User: The target is the Tsi6 domain-containing protein from Polyangiaceae, and the binder is a nanobody.
Target sequence: MARPLIASREEFFRMLAETSAELDDLVKREPTHPCWRGIQEQLRAMTFWSAQGDPTPEQQGRINIGLIVVRELEPAETPELADLNSRLHLLNYAWRYWPPGK
Starting binder sequence: QVQLVESGGGSAQPGGSLRLSCAVSGSTSDIVVMGWFRQAPGKQRELVARIFRGGTYINYADSVKGRFTISRDNGWNTVYLQSNSLKPEDSAVYYCNVFAVNRETYEAEGYWGQGTQVTVSS

Predicted complex (target, then binder):
Amino acid sequence: MARPLIASREEFFRMLAETSAELDDLVKREPTHPCWRGIQEQLRAMTFWSAQGDPTPEQQGRINIGLIVVRELEPAETPELADLNSRLHLLNYAWRYWPPGK
Amino acid sequence: QVQLVESGGGSAQPGGSLRLSCAVSGSTSDIVVMGWFRQAPGKQRELVARIFRGGTYINYADSVKGRFTISRDNGWNTVYLQSNSLKPEDSAVYYCNVFAVNRETYEAEGYWGQGTQVTVSS
């Protein structure tokens, strides 16, 4: 009963692109923040790897955005950051439990 | 850990309204997304609407934009779908869906209700 809430590759890529752009802005505004650059790099890696096909188990294992969010970014200071954190969780889950290409 | 009970389904005339509710119990503090999906006979289950925890990021299917509104209470105990201007093509089983993240294990889980039927007469 626990398969992913992102229902398609198209939805994943759209949300990934939107979230990655938001992280780019955060890094620019807060370049010394301890978490933003690391998350940005993982989102960029996901973008690069998913453009080449399905992620491999090794590539799936290199993404730990969900851990960063829980440990360092919650509770969120604003509703907008809460929604960013939620999108980061959903993307992390979809990557870890990547749907079959069927 | 999270239990979902839908209500508010039933029959409507074209142009009518229904308000769907989903009561959420259990570990609600871990919930990050709530939403509604639907499935008509012979079709794939599709997203209708979804609201993220902060309330500033909401997704709607194109087929329901301007007619349906998703909302939730402040306690995360209930998610609602106000379904206005109903059409026969809105007929389907509607499912409540919740995505939660366990803070101790960092694992994520999706939960589904049993569904509530919406029938709009043709």
């Amino acid at each position: 009963m626990a398969r992913p809430l992102i229902a398609s590759r198209e939805e994943f890529f759209r949300m990934l692109a939107e979230t990655s752009a938001e992280l780019d802005d955060l890094v620019k505004r807060e370049p010394t923040h301890p978490c933003w650059r690391g998350i940005q790099e993982q989102l960029r890696a996901m973008t690069f790897w998913s453009a080449q096909g399905d992620p491999t188990p090794e590539q799936q294992g290199r993404i730990n955005i969900g851990l960063i969010v829980v440990r360092e970014l919650e509770p969120a200071e604003t509703p907008e950051l809460a929604d960013l954190n939620s999108r980061l969780h959903l993307l992390n889950y979809a990557w870890r439990y990547w749907p079959p290409g069927k | 850990q999270v239990q979902l009970v839908e209500s508010g389904g039933g029959s409507a005339q074209p142009g009518g309204s229904l308000r769907l509710s989903c009561a959420v119990s259990g570990s609600t503090s871990d919930i990050v997304v709530m939403g509604w999906f639907r499935q008509a006979p012979g079709k794939q289950r599709e997203l209708v609407a979804r609201i993220f925890r902060g309330g500033t990021y909401i997704n709607y299917a194109d087929s329901v934009k301007g007619r349906f509104t998703i909302s939730r209470d402040n306690g995360w105990n209930t998610v609602y779908l106000q379904s206005n201007s109903l059409k026969p093509e809105d007929s389907a089983v509607y499912y409540c869906n919740v995505f939660a993240v366990n803070r101790e294990t960092y694992e994520a889980e999706g939960y589904w209700g049993q569904g509530t039927q919406v029938t709009v007469s043709s």
Structures and outcomes here are all computed, with every verdict on binding drawn from a predicted interface score and none from a measurement. The first step is R50H, in CDR2. How does it fare?

Expert: Predicted binding is reduced, so the starting design remains the running best. In the starting model, the binder's Arg50 side chain hydrogen-bonds to the backbone of the target's Leu5 and forms a salt bridge with the target's Glu11. His50 loses both and is left with only slight contact with Glu11. The binder's Val33 gains packing on the target's Leu5 and Leu90, while Phe99 loses its packing on His89. A likely reason for the drop is that histidine is shorter and carries a weaker positive charge than arginine, so it answers Glu11 less well.

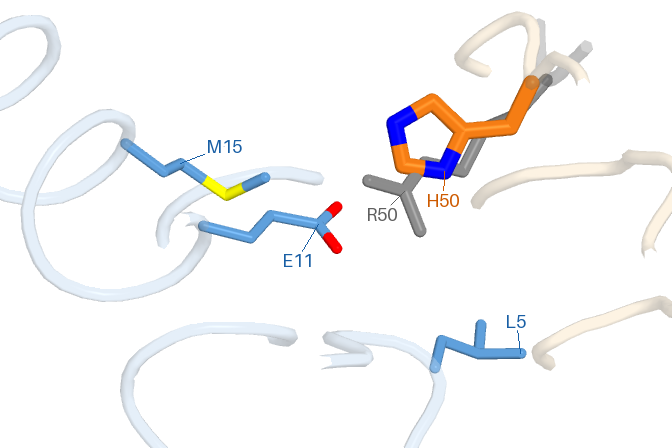
Close-up of R50H in the binder, with the old side chain in gray, the new one in orange, and the target's Leu5, Glu11 and Met15 in blue. Here and below, any dashes link polar atoms that lie close in one sampled model; the text follows the consensus of the predictions, so the two can differ.

User: Next is F99E in CDR3, again on the starting design. What does a charge do there?

Expert: The variant is predicted to bind worse, and the running best stays put. The binder's Phe99 packs on the target's His89, Leu90 and Tyr93. Glu99 gives up all three and only grazes Pro4 and Leu5. Nearby binder residues shift too: Tyr106 picks up packing on Gly66 and a hydrogen bond to Arg71, Glu107 packs on Tyr97, and Ala108 lets go of Tyr93. These gains don't make up the loss in the prediction, probably because a charged side chain is a poor substitute for a greasy ring against this largely nonpolar patch.

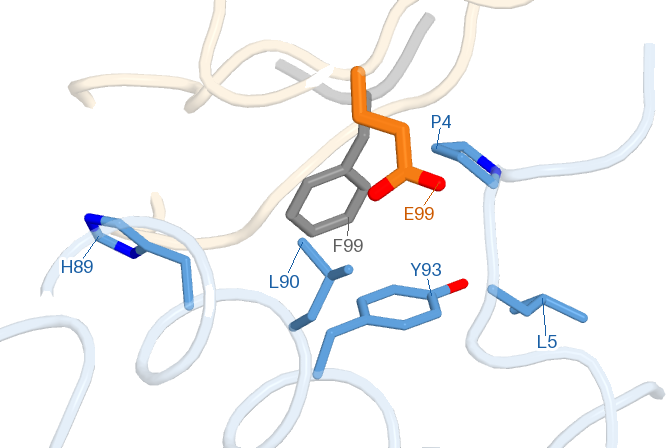
Close-up of F99E in the binder, with the target's Pro4, Leu5, His89, Leu90 and Tyr93.

User: What about F52D, in CDR2?

Expert: It is computed to be strongly unfavorable, a large drop, and it is not carried forward. In the running best, the binder's Phe52 packs on the target's Asp83, Ser86, Arg87 and Leu90. For Asp52 the modelling gives no placement that can be trusted, so there are no new contacts to read. The inference is that losing a big aromatic side chain hurts, and that placing a negative charge near the target's Asp83 may add repulsion.

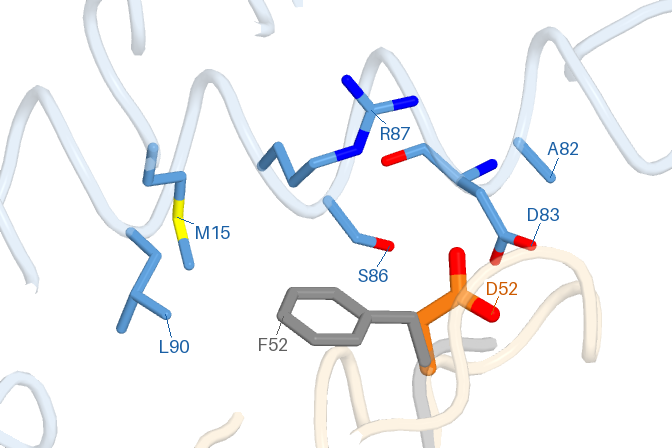
Close-up of F52D, laid onto the earlier design's pose, with the target's Met15, Ala82, Asp83, Ser86, Arg87 and Leu90.

User: The next substitution is T56V, also in CDR2. It swaps a hydroxyl for a methyl. Does that matter?

Expert: Hardly: predicted binding is essentially unchanged, and the running best keeps Thr56. That threonine packs on the target's Pro79 and Glu80 and hydrogen-bonds to Asp83 through both its backbone and its side chain. Val56 keeps the packing on Pro79 and the backbone hydrogen bond, but loses the side-chain hydrogen bond and the packing on Glu80. The side-chain hydrogen bond therefore seems to add little in the prediction, perhaps because valine keeps a similar size and shape.

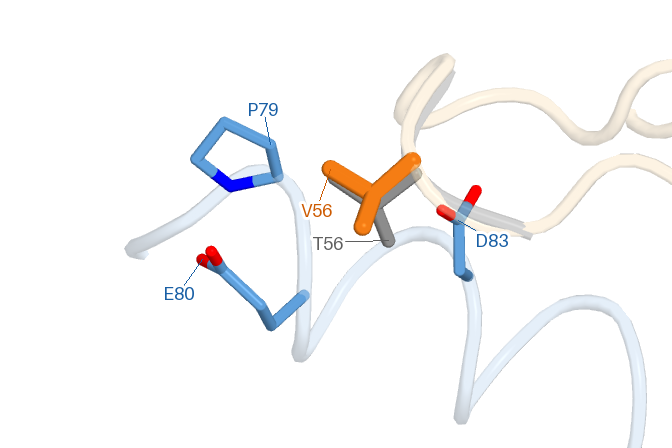
Close-up of T56V in the binder, with the target's Pro79, Glu80 and Asp83.

User: Back to position 50, now with R50L. Can a greasy side chain do the job?

Expert: Not according to the model: predicted binding is reduced, and Arg50 stays. Leu50 packs on the target's Leu5, and the binder's Val33 again gains packing on Leu5 and Leu90. What disappears is the hydrogen bond to Leu5's backbone and the salt bridge with Glu11. Leucine has no charge to offer Glu11, which probably outweighs the added nonpolar contact.

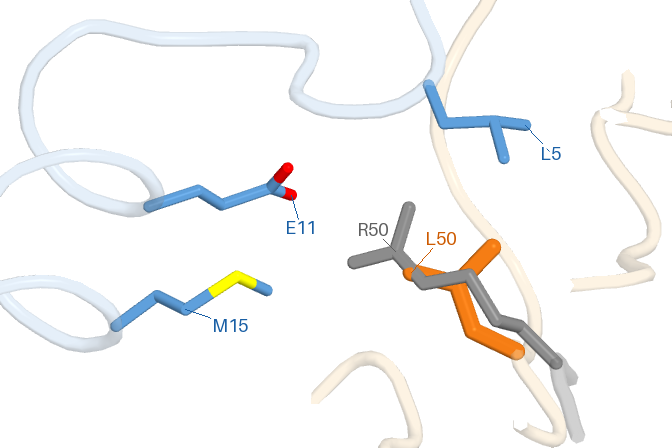
Close-up of R50L in the binder, with the target's Leu5, Glu11 and Met15.

User: Now Y106G, in CDR3, which strips off a whole aromatic side chain. What happens?

Expert: Predicted binding is improved, and Y106G becomes part of the running best. The contacts alone wouldn't suggest it. The binder's Tyr106 packs on the target's Leu67 and Val70, whereas Gly106 makes only light contact with Gly66, Val70 and His89. The backbone hydrogen bond from the binder's Val32 to Ser86 is lost as well. Perhaps the bulky ring was not well suited to this spot, but the listed contacts don't show why removing it helps.

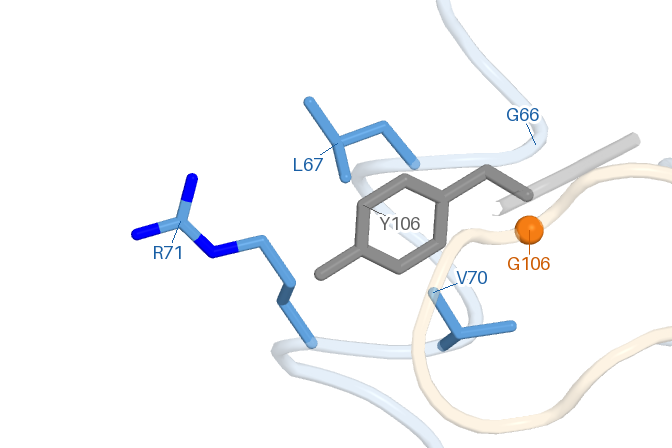
Close-up of Y106G in the binder, with the target's Gly66, Leu67, Val70 and Arg71.

User: With Gly106 in place, the next step is G54Y in CDR2. Does a large side chain fit there?

Expert: It is computed to be favorable, and the running best now carries Y106G/G54Y. Gly54 offers the target only a backbone hydrogen bond to Asp83. Tyr54 keeps that bond and adds packing on the target's Pro79, Ala82 and Asp83. The neighbouring Tyr57 of the binder loses its own backbone hydrogen bond to Asp83 and its packing there. On balance the exchange looks worthwhile, plausibly because an aromatic ring covers nonpolar surface that glycine leaves bare.

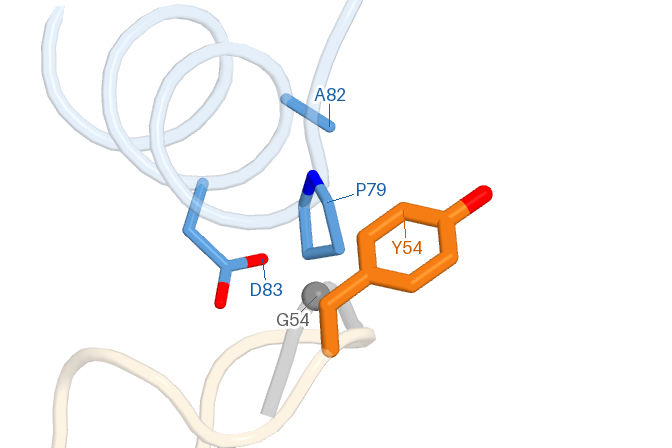
Close-up of G54Y in the binder, with the target's Pro79, Ala82 and Asp83.

User: On that new background, what does T56S do?

Expert: This one is predicted to bind worse, so Thr56 stays. Ser56 retains both hydrogen bonds to the target's Asp83 and the packing on Glu80, but no longer packs on Pro79. Elsewhere on the binder, Arg50 loses packing on Leu90 and Arg53 loses its backbone hydrogen bond to Asp83. Serine lacks threonine's methyl group, and that missing bit of nonpolar surface may be the cost. T56V, tried on the starting design, fits this reading: it kept the Pro79 contact and held level.

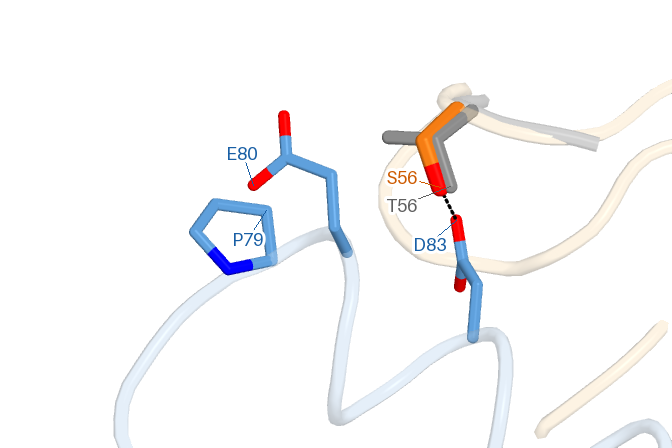
Close-up of T56S in the binder, with the target's Pro79, Glu80 and Asp83.

User: Then Y57V, one position along in CDR2?

Expert: Predicted binding is reduced, and the running best is untouched. The binder's Tyr57 hydrogen-bonds to the target's Glu18 and packs on Arg87. Val57 has only faint contact with Asp83 and Arg87. Val33 gains packing on Leu90 and Thr56 on Asp83, while Arg50 loses Leu90 and Arg53 its backbone hydrogen bond to Asp83. Valine is smaller and has no hydroxyl, so it can replace neither the reach nor the hydrogen bond of tyrosine.

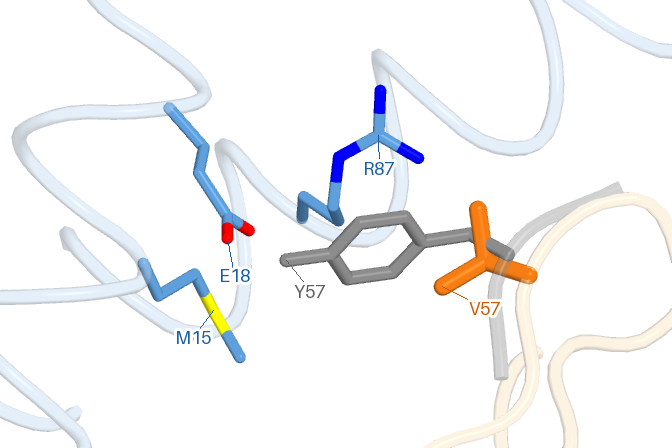
Close-up of Y57V in the binder, with the target's Met15, Glu18 and Arg87.

User: What of E109T, in CDR3?

Expert: The prediction scarcely moves, and Glu109 is kept. Glu109 has only marginal contact with the target's Tyr93, and Thr109 is much the same, with a slight touch on Leu5 as well. A side chain that does so little at the interface can probably be exchanged at little cost.

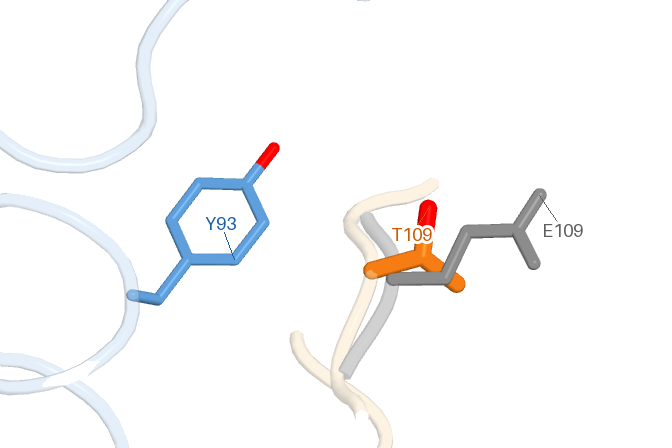
Close-up of E109T in the binder, with the target's Tyr93.

User: The next substitution, V33S, is in CDR1. Is a polar residue tolerated?

Expert: It is computed to be unfavorable, so Val33 remains. In the running best, Val33 has just a light contact with the target's Ser86, and Ser33 has no steady contact with the target at all. So little contact is lost that it explains the result only weakly. One inference is that this position prefers a nonpolar side chain.

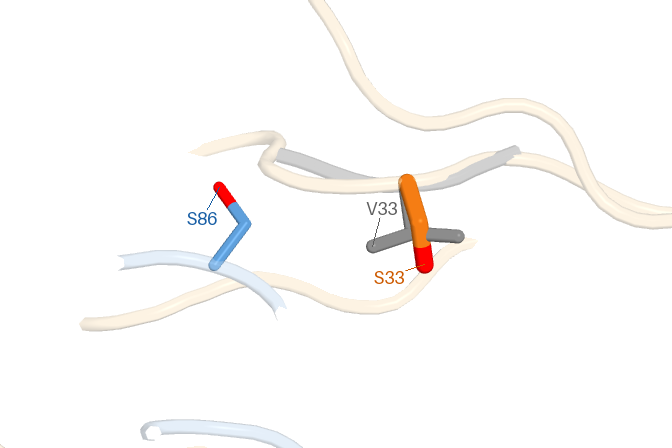
Close-up of V33S in the binder, with the target's Ser86.

User: Position 57 comes up again with Y57S. Does a small hydroxyl-bearing residue manage it?

Expert: No, this variant is also predicted to bind worse, and Tyr57 is retained. Ser57 makes hydrogen bonds to the target's Asp83 through both backbone and side chain, yet it gives up the hydrogen bond to Glu18 and the packing on Arg87. The binder's Ala108 gains packing on Tyr93, while Arg50 loses Leu90 and Arg53 its backbone hydrogen bond to Asp83. Serine keeps a hydroxyl but not the size or the ring, which suggests that tyrosine's bulk matters here.

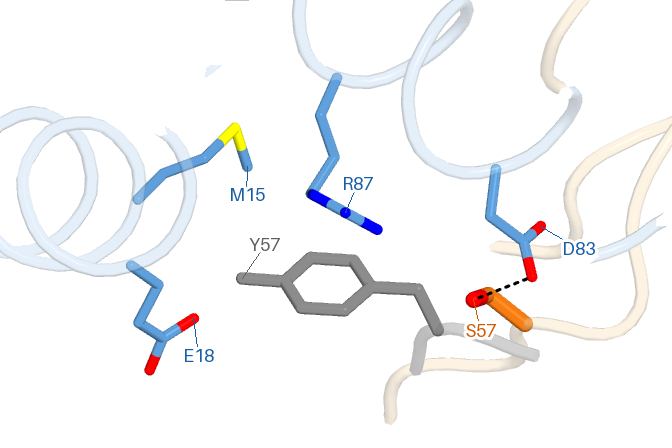
Close-up of Y57S in the binder, with the target's Met15, Glu18, Asp83 and Arg87.

User: And E107Q in CDR3, which removes a charge?

Expert: Predicted binding is unchanged, give or take, and Glu107 stays in the running best. Glu107 forms a salt bridge with the target's Arg96. Gln107, being neutral, cannot, and makes only slight contact with that arginine. This salt bridge appears to contribute little in the prediction, unlike the one Arg50 makes with Glu11, where both replacements were costly.

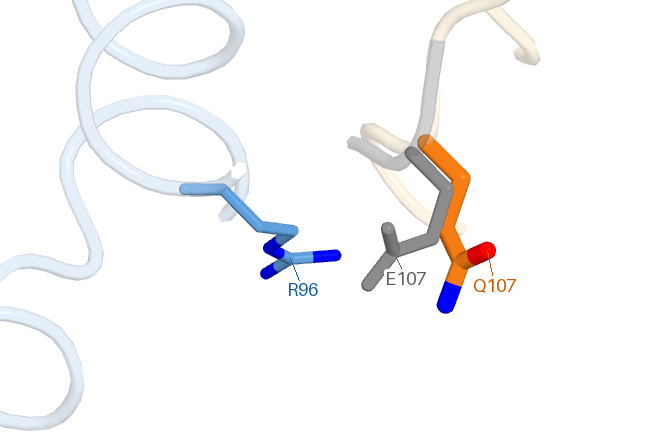
Close-up of E107Q in the binder, with the target's Arg96.

User: Position 52 returns with F52L, a nonpolar swap this time. How does it compare?

Expert: It is predicted to bind far worse, and Phe52 stays. Yet Leu52 still packs on the same target residues, Asp83, Ser86 and Arg87. Around it, the binder's Val33 gains Leu90, Thr56 gains packing on Asp83 and Ala108 gains Tyr93, while Arg50 loses Leu90 and Arg53 its backbone hydrogen bond to Asp83. Those contacts don't account for so large a fall. Since aspartate failed here too, the flat aromatic ring itself may be what counts.

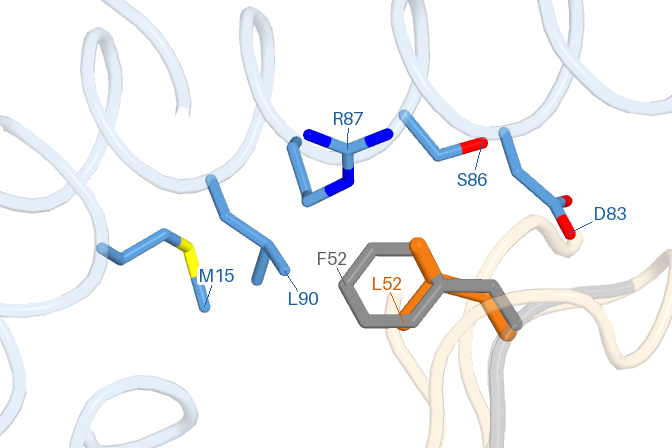
Close-up of F52L in the binder, with the target's Met15, Asp83, Ser86, Arg87 and Leu90.

User: Now V33I, which adds a single carbon in CDR1?

Expert: Predicted binding is improved, and the running best becomes Y106G/G54Y/V33I. Val33 only brushes the target's Ser86, whereas Ile33 packs on Leu90. The slightly larger nonpolar side chain probably meets that leucine better, in keeping with the poor showing of serine at the same position.

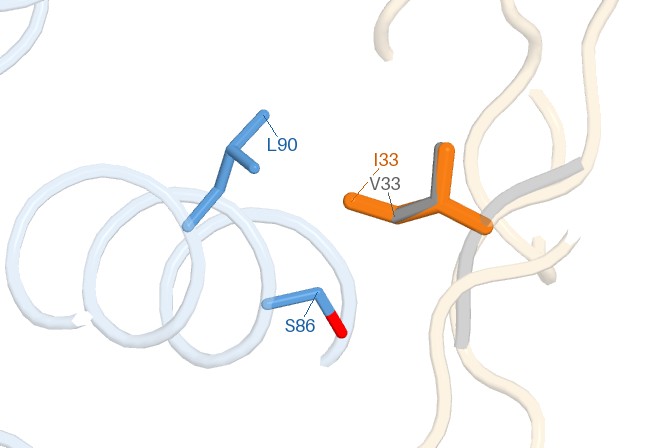
Close-up of V33I in the binder, with the target's Ser86 and Leu90.

User: What if position 106 gets a side chain back, with G106L?

Expert: That is predicted to bind worse, and Gly106 is kept. Leu106 packs on the target's Leu67 and Val70, the same pair that Tyr106 touched in the starting design. Away from there, the binder's Asp62 gains a salt bridge with the target's Arg14, while Lys65 comes near that same arginine, like charge facing like. Restoring the nonpolar contact doesn't pay, so a bare glycine seems to suit this spot, though the contacts don't say why.

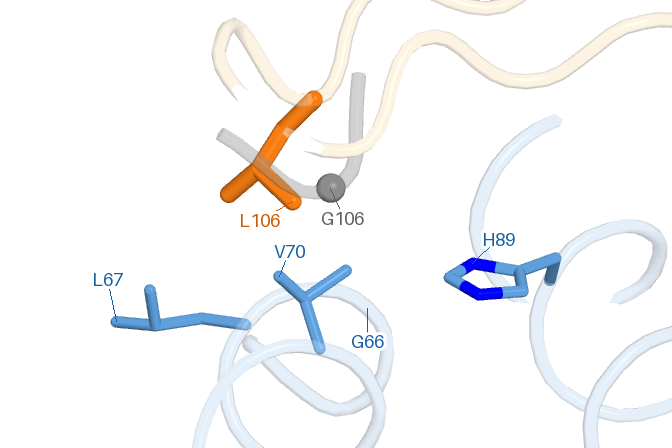
Close-up of G106L in the binder, with the target's Gly66, Leu67, Val70 and His89.

User: Which design comes out on top overall, then?

Expert: The one carrying Y106G/G54Y/V33I, which is predicted to bind far better than the starting design.
Best binder sequence: QVQLVESGGGSAQPGGSLRLSCAVSGSTSDIVIMGWFRQAPGKQRELVARIFRYGTYINYADSVKGRFTISRDNGWNTVYLQSNSLKPEDSAVYYCNVFAVNRETGEAEGYWGQGTQVTVSS

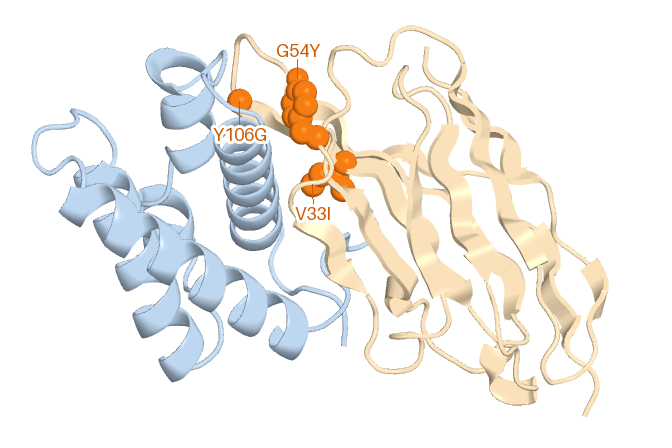
The whole complex, with the target in pale blue, the binder in pale orange, and the side chains that differ from the start as orange spheres.

User: So what does this target want from a binder?

Expert: The predictions favor a CDR2 that does most of the work against the target's helices. Position 52 calls for phenylalanine beside Asp83, Ser86 and Arg87; both aspartate and leucine were heavily penalized. Position 50 favors arginine, whose long, charged side chain reaches Glu11 and the backbone of Leu5. Position 57 favors tyrosine, near Glu18 and Arg87, over small side chains. Position 54 gains from tyrosine over Pro79 and Ala82. At position 56, threonine and valine do about equally well and serine does worse, so the methyl group seems to matter more than the hydroxyl.

In CDR1, position 33 favors a nonpolar side chain, with isoleucine ahead of valine and serine behind, close to Leu90. In CDR3, position 99 favors phenylalanine against Leu5, His89, Leu90 and Tyr93; glutamate is the only alternative tried. Position 106 favors glycine over tyrosine or leucine, for reasons the contacts leave open. Positions 107 and 109 tolerate the one change tried at each, so they look like freer places to vary.

What to avoid, by these predictions, is a negative charge at 52 or 99, the loss of arginine at 50, and the assumption that more contact is always better. Position 106 argues against that last idea, and whether any of these designs truly binds remains unknown.